The target was the UPF0125 protein C41B8_12195 from Salinisphaera.

Target sequence: MSEQPSKRVEVVFALPGRCWRENVSVPVDADAQAVAEASGLAMVCREATGRGPAAYGVYGRKINAADVVGDGQRLELYRPLTVDPRERRRRRTEKT

Starting antibody Fv, numbered sequentially along each chain: VH: QVQLVQSGAEVKKPGSSVKVSCKASGYTSTYNIINWVRQAPGQGLEWMGRVNIYFGKIDYAEKFKKRVTITADKSTSTAYMELSSLRSEDTAVYYCARQNPDNAGLAYWGQGTLVTVSS VL: EIVLTQSPDFQSVTPKEKVTITCSANSALDYLYWYQQKPDQSPKLWVHGTSNLASGVPSRFSGSGSGTDFTLTINSLEAEDAATYYCHHIEPGLLTFGGGTKVEIK

In silico complex, binder last:
């Protein structure tokens, strides 16, 4: 059995009125996508929205799916944009 | 290729328990969620619960949570569903099903296990 | 909890005619799934994301709807389409099926 260095990452996924949090141990070289899948929250996002996460973040800053998440950091999964009535109203009222 | 193979049919008496197995094999990932769905003769589909085999997280349908125990063996990629205090209305085909990793739909189904409860 | 109500429970339809199956939810849903099940067979994923046909599903099928009302349509019924169709919704930790609609060839 080979032992690989690991890191501990908190993963968060939120919808209006609901939030999921999971802590996972993953290899130190795991990127945001791998961490999200290992946490199970990528599947929660698919179940809640019908698609995978649209974006990833660390402390409110967007990162790429292939960026490595640091030990002890909090990875945020952002829901995909769907039909948003408020966003659609804003777009329709803009002079274009 | 993903395959889900279930244990064989069972005949049980009221008041007893049954334990059905579901082995996932073939092309699989480490992220593996197995759902249990039953269907009484001539009736619709009922979701009973699920388990994440890799992480061990379990969700139960409220209707079944007092009588169902769902477990998993990560080393064999096998999920188990045990239903206790059997009644005649528990006669059904019990399916396991795996969610599609891209869209979460139940795309892979076991062959079903008929459980017959009769005195 | 989400409740899915299918209508009708049963349809007997002449070949080549249109079949419409509805699924109504007790609260708004972002999307819906459909399954086809033939006698003595496991269910098959038929539609995901409200309108996306699963692999191998003939183009005569279409899914549509939003909010609380969803529809599965067969534009020209073929003999092999005789089956029971279930709508289905997934929330994290909770999966719900409709009661089913049986479609037969008249």
């Amino acid at each position: 059995m080979s032992e690989q260095p690991s890191k501990r990452v908190e993963v968060v996924f939120a919808l209006p009125g609901r939030c999921w949090r999971e802590n996972v141990s993953v290899p130190v070289d795991a990127d945001a996508q791998a961490v999200a899948e290992a946490s199970g929250l990528a599947m929660v996002c698919r179940e809640a929205t019908g698609r995978g996460p649209a974006a990833y973040g660390v402390y409110g800053r967007k990162i790429n799916a292939a960026d490595v998440v640091g030990d002890g950091q909090r990875l945020e999964l952002y829901r995909p944009l769907t039909v948003d009535p408020r966003e659609r109203r804003r777009r329709r009222t803009e002079k274009t | 290729q993903v395959q889900l193979v279930q244990s064989g049919a069972e005949v049980k008496k009221p008041g007893s328990s049954v334990k059905v197995s579901c082995k996932a094999s073939g092309y699989t990932s480490t992220y593996n969620i197995i759902n249990w769905v039953r269907q009484a003769p001539g009736q619709g589909l009922e979701w009973m619960g699920r388990v994440n085999i890799y992480f061990g997280k379990i969700d139960y349908a409220e209707k079944f949570k007092k009588r169902v125990t769902i477990t998993a063996d990560k080393s064999t990629s096998t999920a188990y569903m045990e239903l206790s205090s059997l009644r005649s209305e528990d006669t059904a085909v019990y399916y396991c099903a795996r969610q599609n990793p891209d869209n979460a739909g139940l795309a892979y189904w076991g062959q079903g296990t008929l459980v017959t409860v009769s005195s | 909890e989400i409740v899915l109500t299918q209508s009708p429970d049963f349809q007997s339809v002449t070949p080549k005619e249109k079949v419409t199956i509805t699924c109504s939810a007790n609260s708004a849903l972002d999307y819906l799934y459909w399954y086809q099940q033939k006698p003595d067979q496991s269910p098959k994923l038929w539609v995901h994301g409200t309108s996306n046909l699963a692999s191998g599903v003939p183009s005569r099928f279409s899914g549509s709807g939003s909010g609380t009302d969803f529809t599965l349509t067969i534009n020209s019924l073929e003999a092999e389409d005789a089956a029971t169709y279930y709508c289905h919704h997934i929330e994290p930790g909770l999966l719900t099926f409709g009661g089913g609609t049986k479609v037969e060839i008249k």

Every structure and verdict on binding here came from computation, and none from experiment.

## Step 1: light-chain E91D

The mutation E91D shortened an acidic side chain in CDR-L3. The starting design could not be placed reliably on the target, so E91 had no contacts to assign. The change was predicted to be beneficial and gave the new working design. D91 formed a salt bridge with target R18, on a strand. The charge was unchanged, so the shorter reach probably positioned the carboxylate better.

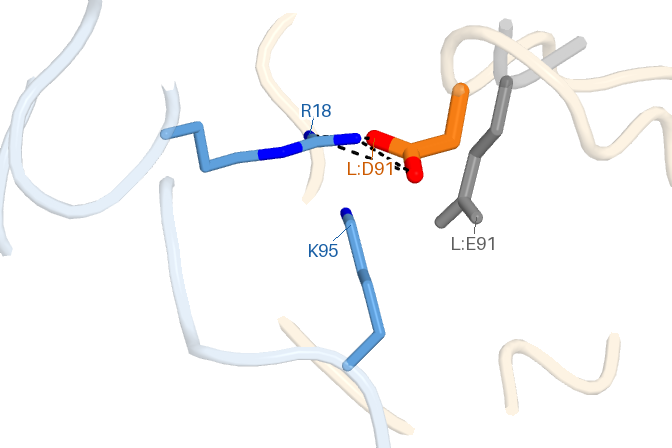
Light-chain E91D, with the old side chain in gray, the new one in orange, and target R18 and K95 in blue. Dashes in these pictures mark polar contacts in a single prediction; only those that persist from model to model count as bonds in the text.

## Step 2: heavy-chain P101Y and light-chain D91Q

Heavy-chain P101, in CDR-H3, made a backbone hydrogen bond to target R46, while light-chain D91 paired with target R18. Together, P101Y and D91Q were inferior by the score and were dropped. Y101 kept its bond and also packed against R46, but Q91 only grazed target E47. The binder shifted, and light-chain P92 left target A48. Losing the salt bridge was a plausible cause, though neither mutation was tested alone.

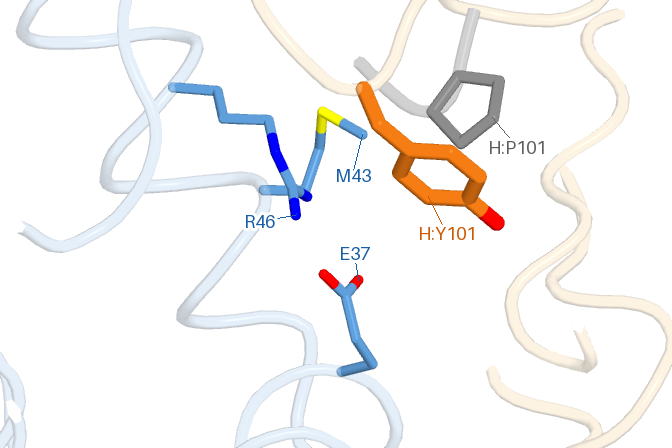
Heavy-chain P101Y near target E37, M43 and R46.

## Step 3: heavy-chain F55Y and light-chain L29A

F55Y added a hydroxyl to a CDR-H2 ring lying against target A38 and S39, and L29A trimmed a CDR-L1 residue with no lasting target contact. The pair was predicted to be neutral and was not kept. The binder repositioned, with Y55 on the helix at target A34, E37 and A38, and A29 still free. Light-chain Y31 lost its hydrogen bond to the target E47 backbone. Gains and losses may have cancelled.

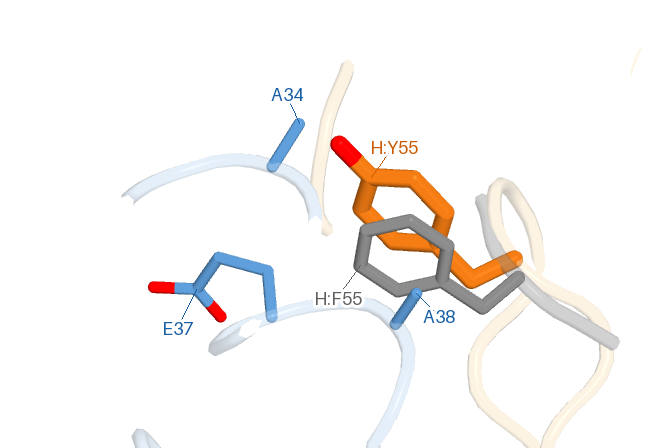
Heavy-chain F55Y near target A34, E37 and A38, with the old binder laid onto the new pose.

## Step 4: heavy-chain F55Q

F55Q replaced the same ring, still on target A38 and S39, with a flexible amide. The result was superior by the score and became the working design. Q55 stayed against S39 and hydrogen-bonded to target E22. An amide able to reach this strand carboxylate apparently suited the site better than either aromatic ring.

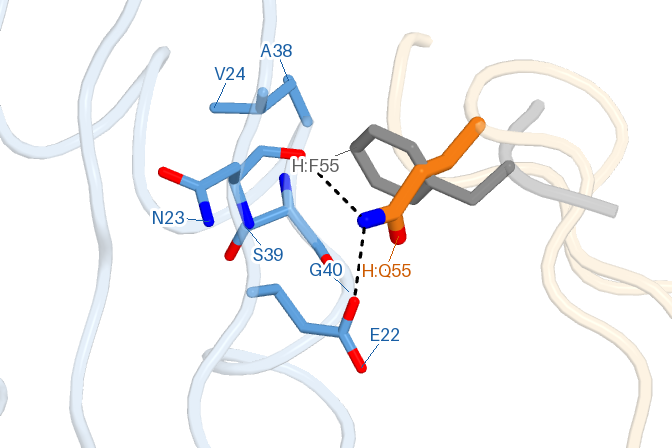
Heavy-chain F55Q among target E22, N23, V24, A38, S39 and G40.

## Step 5: heavy-chain Y31D

Heavy-chain Y31, in CDR-H1, rested against target E37. Y31D was neutral in the prediction, so tyrosine stayed. D31 made no stable contact, but heavy-chain T30 took over the packing on E37, perhaps compensating for the ring.

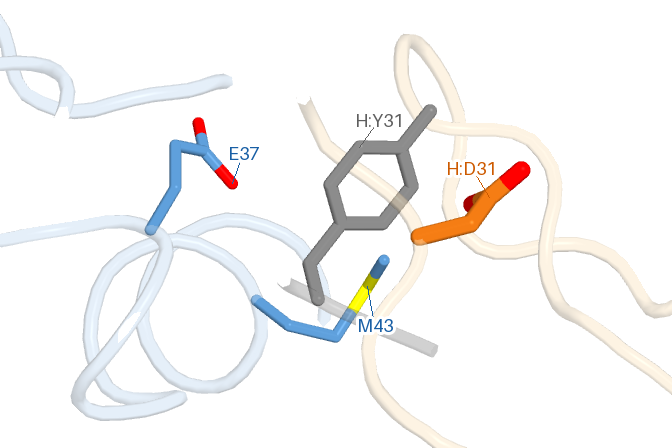
Heavy-chain Y31D near target E37 and M43.

## Step 6: light-chain Y31F

Light-chain Y31, in CDR-L1, hydrogen-bonded to the backbone of target R46 and E47 and lay against T49 and G50. Removing its hydroxyl with Y31F was predicted to be beneficial, and the mutation was carried forward. F31 kept the packing without the hydrogen bonds. The contacts alone did not explain the gain, although burying a hydroxyl can cost more in lost hydration than its bonds repay.

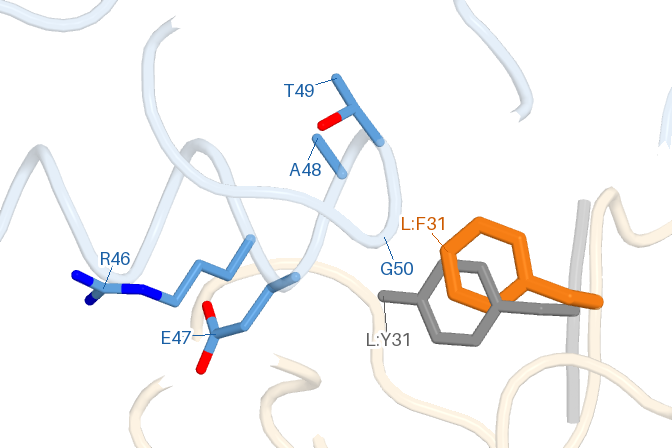
Light-chain Y31F beside target R46, E47, A48, T49 and G50.

## Step 7: heavy-chain D102E

D102E lengthened a CDR-H3 acid that only brushed target R46, G50 and R51. The score was essentially unchanged, and aspartate was retained. E102 remained at the fringe of R46 and G50, so the extra reach produced no salt bridge.

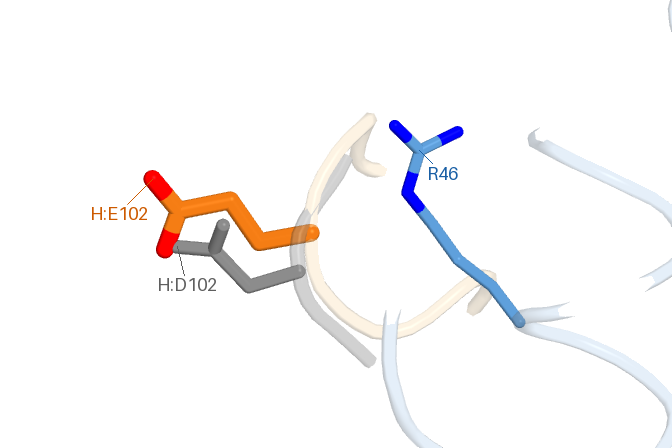
Heavy-chain D102E near target R46.

## Step 8: heavy-chain Y54W and light-chain I90V

Heavy-chain Y54, in CDR-H2, packed against target V24, V26 and A38 and hydrogen-bonded to the S25 backbone. Light-chain I90, in CDR-L3, leaned on target E47. Combining Y54W with I90V was superior by the score, and both entered the working design. W54 kept the S25 bond and packed against P27 and A38, V90 stayed on E47, and heavy-chain Q55 gained packing on target E22. The larger indole may have suited this mostly nonpolar patch, but the credit could not be divided between the mutations.

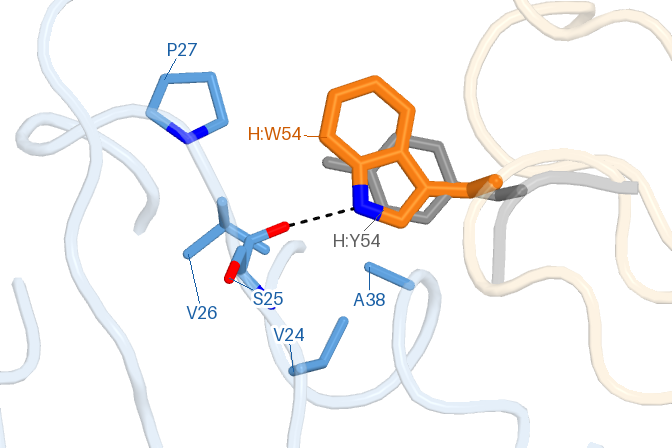
Heavy-chain Y54W among target V24, S25, V26, P27 and A38.

## Step 9: heavy-chain D102E

D102E was tried on the updated design, where D102 skimmed target R46, G50, R51 and G52. Once more it was predicted to be neutral and was set aside. E102 made only glancing contact with R46 and G50, while heavy-chain W54 picked up target V26. Position 102 seemed too peripheral for the length of its acid to matter much.

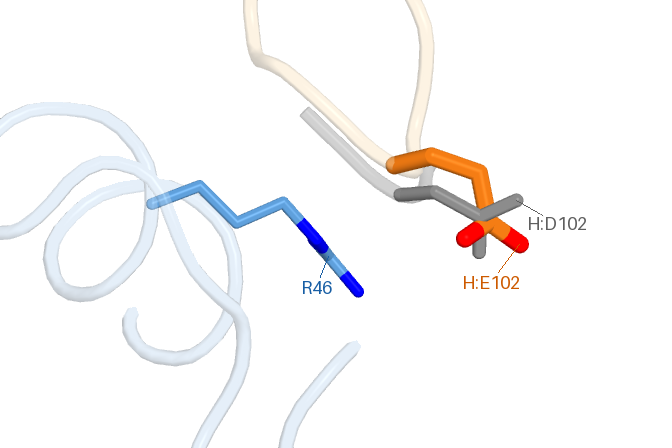
Heavy-chain D102E beside target R46.

## Step 10: light-chain S51Y

S51Y put a large ring in CDR-L2, where serine had no consistent target contact. The variant was neither superior nor inferior by the score and was not adopted. Y51 reached target D84 and R86, outside the main site. Packing against such charged, probably exposed side chains may have been worth little.

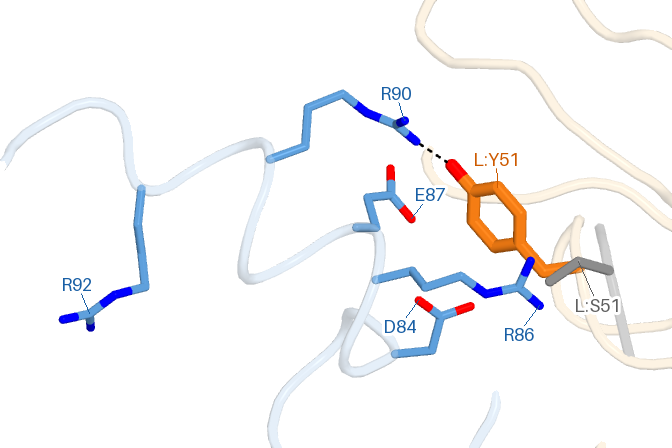
Light-chain S51Y near target D84, R86, E87, R90 and R92.

## Step 11: heavy-chain I33L and light-chain D91E

Heavy-chain I33, in CDR-H1, packed against target M43, and light-chain D91 held the salt bridge to target R18. I33L with D91E was predicted to be strongly deleterious, and both were discarded. L33 still met M43, but E91 lost R18 and only grazed target E47. Heavy-chain Q55 also lost its packing on target E22. Steps 1 and 2 pointed to the longer side chain at 91 as the likely problem, although leucine could have contributed.

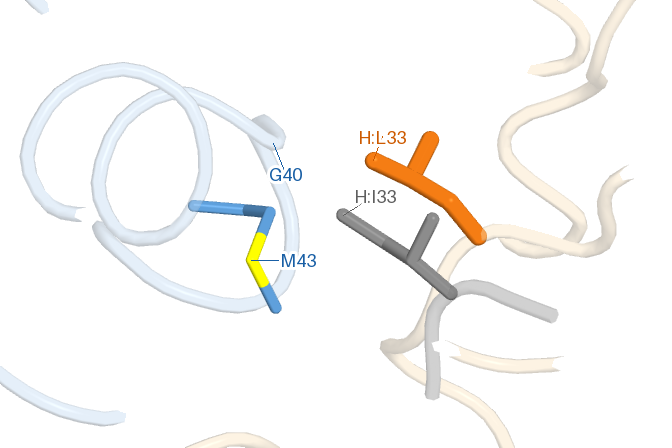
Heavy-chain I33L near target G40 and M43.

## Step 12: light-chain P92K

Light-chain P92, in CDR-L3, nestled against target W20, V44, E47 and A48, spanning strand and helix. P92K was inferior by the score and was rejected. K92 found no lasting contact, and heavy-chain Q55 stopped packing on target E22. A long, charged side chain was probably a poor match for this largely hydrophobic surface.

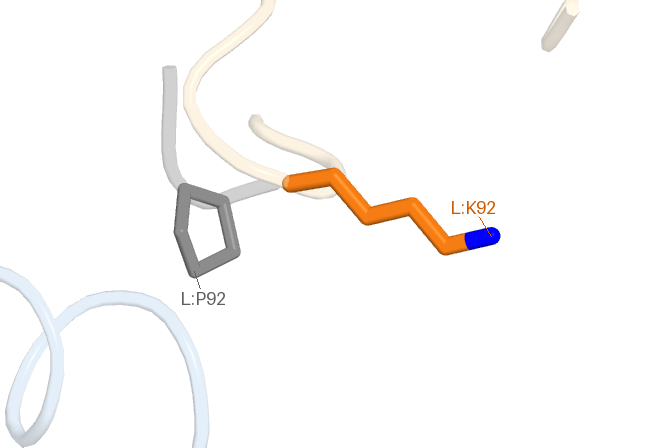
Light-chain P92K, with the old binder laid onto the new pose and no target residue close enough to draw.

## Step 13: light-chain P92V

P92V offered the same four target residues a small hydrophobic side chain. The predicted effect was strongly deleterious, so proline remained. V92 kept W20 and V44 but lost E47 and A48. Elsewhere, heavy-chain Y31 lost target A34 and A38, and heavy-chain W54 lost target P27. Since valine fared even worse than lysine, hydrophobicity alone seemed insufficient. Proline's shape and constrained backbone probably helped seat the whole binder.

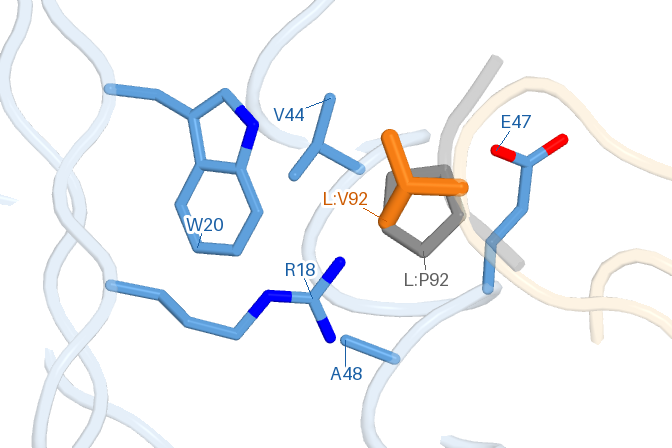
Light-chain P92V among target R18, W20, V44, E47 and A48.

## Step 14: heavy-chain I33V

I33V removed one methyl group from the residue touching target M43. The mutation was predicted to be deleterious and was not kept. V33 no longer held a contact with the target, suggesting that it was too short to reach the methionine.

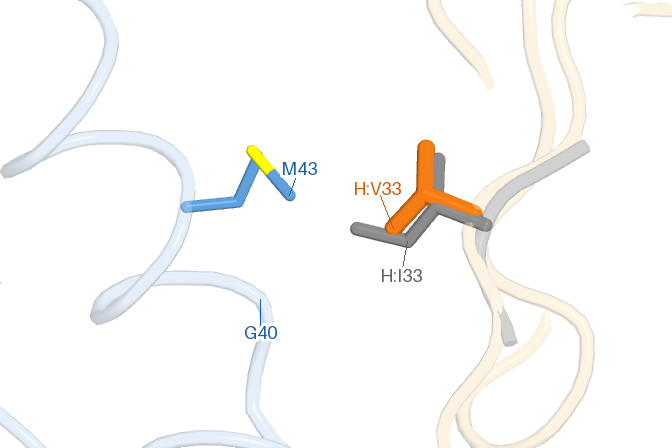
Heavy-chain I33V near target G40 and M43.

## Step 15: heavy-chain Y31R

Heavy-chain Y31 by now covered target A34, E37 and A38. Y31R scored as inferior, leaving the working design unchanged. R31 made no stable contact, even with the acidic E37, and heavy-chain Q55 lost a hydrogen bond to the target N23 backbone. The ring had more contacts than in step 5, which may explain why replacing it now carried a cost.

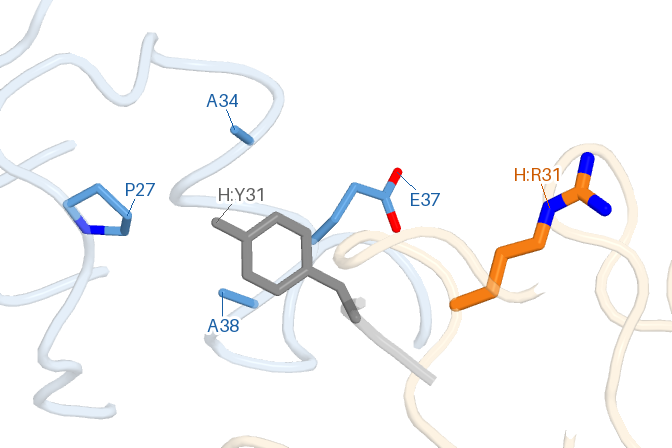
Heavy-chain Y31R near target P27, A34, E37 and A38.

## Step 16: light-chain S51N

S51N placed an amide where the CDR-L2 serine still lacked a regular partner. The prediction was neutral, and serine stayed. N51 did not engage the target either, consistent with a tolerant position outside the core interface.

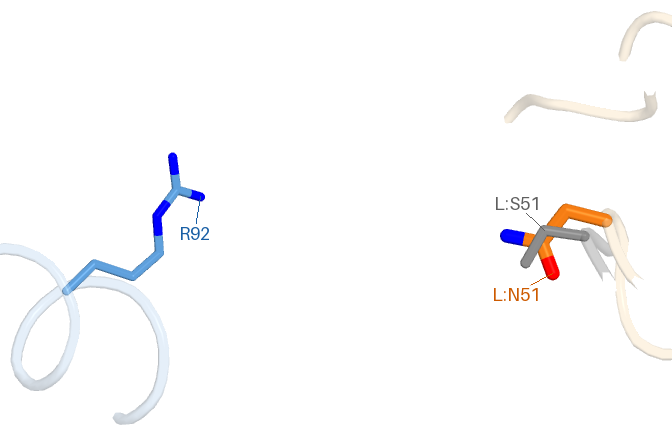
Light-chain S51N near target R92.

## Step 17: heavy-chain I33V and D102E

I33V and D102E were combined, altering the contact with target M43 and the faint contacts with target R46 and G50 to G52. The pair was far inferior by the score and was abandoned. V33 again lost M43, and E102 only brushed R46. Heavy-chain Y31 moved from target A34 and A38 to G40 and M43, and heavy-chain N52 lost its hydrogen bond to the A38 backbone. The single mutations implicated I33V, but the larger penalty suggested that D102E was less harmless in its company.

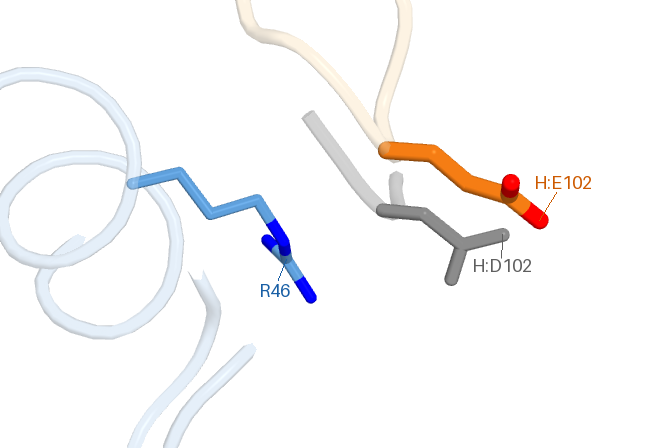
Heavy-chain D102E close to target R46.

## What the predictions favored

The best design came from step 8 and carried heavy-chain Y54W and F55Q with light-chain Y31F, I90V and E91D. It was far superior to the start by the score and had a confidently predicted interface.

Final sequences: VH: QVQLVQSGAEVKKPGSSVKVSCKASGYTSTYNIINWVRQAPGQGLEWMGRVNIWQGKIDYAEKFKKRVTITADKSTSTAYMELSSLRSEDTAVYYCARQNPDNAGLAYWGQGTLVTVSS VL: EIVLTQSPDFQSVTPKEKVTITCSANSALDFLYWYQQKPDQSPKLWVHGTSNLASGVPSRFSGSGSGTDFTLTINSLEAEDAATYYCHHVDPGLLTFGGGTKVEIK

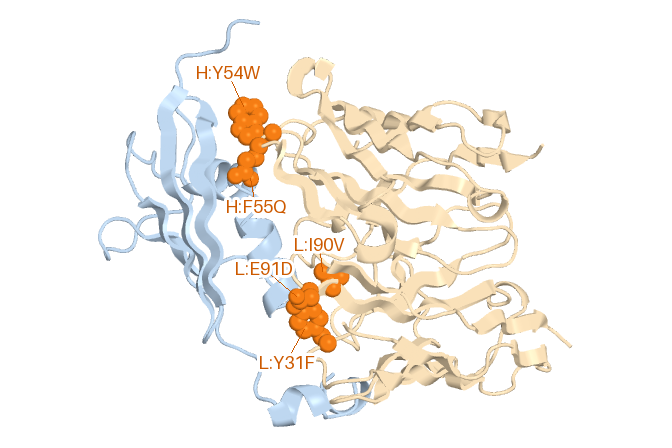
The final complex, with the target in pale blue, the binder in pale orange and the mutated side chains as orange spheres.

On the light chain, the predictions favored a short acid at 91 for target R18, proline at 92 against target W20, V44, E47 and A48, and phenylalanine at 31 over target A48 to G50.

On the heavy chain, they favored isoleucine at 33 for target M43, tyrosine at 31 along the target A34 to A38 helix, a large hydrogen-bonding aromatic at 54 by target S25 and P27, and glutamine at 55 for target E22 and N23. Heavy-chain R50 formed a salt bridge and Q99 a hydrogen bond with target E47, while heavy-chain N52 and P101 hydrogen-bonded to target A38 and R46, respectively. Those four positions were never varied alone.

The predictions argued against lengthening light-chain D91, replacing light-chain P92, shortening heavy-chain I33 or putting arginine at heavy-chain 31. Single mutations at light-chain 51 and heavy-chain 102 offered no predicted gain. Close fit at the core appeared to matter more than extra contacts at the rim.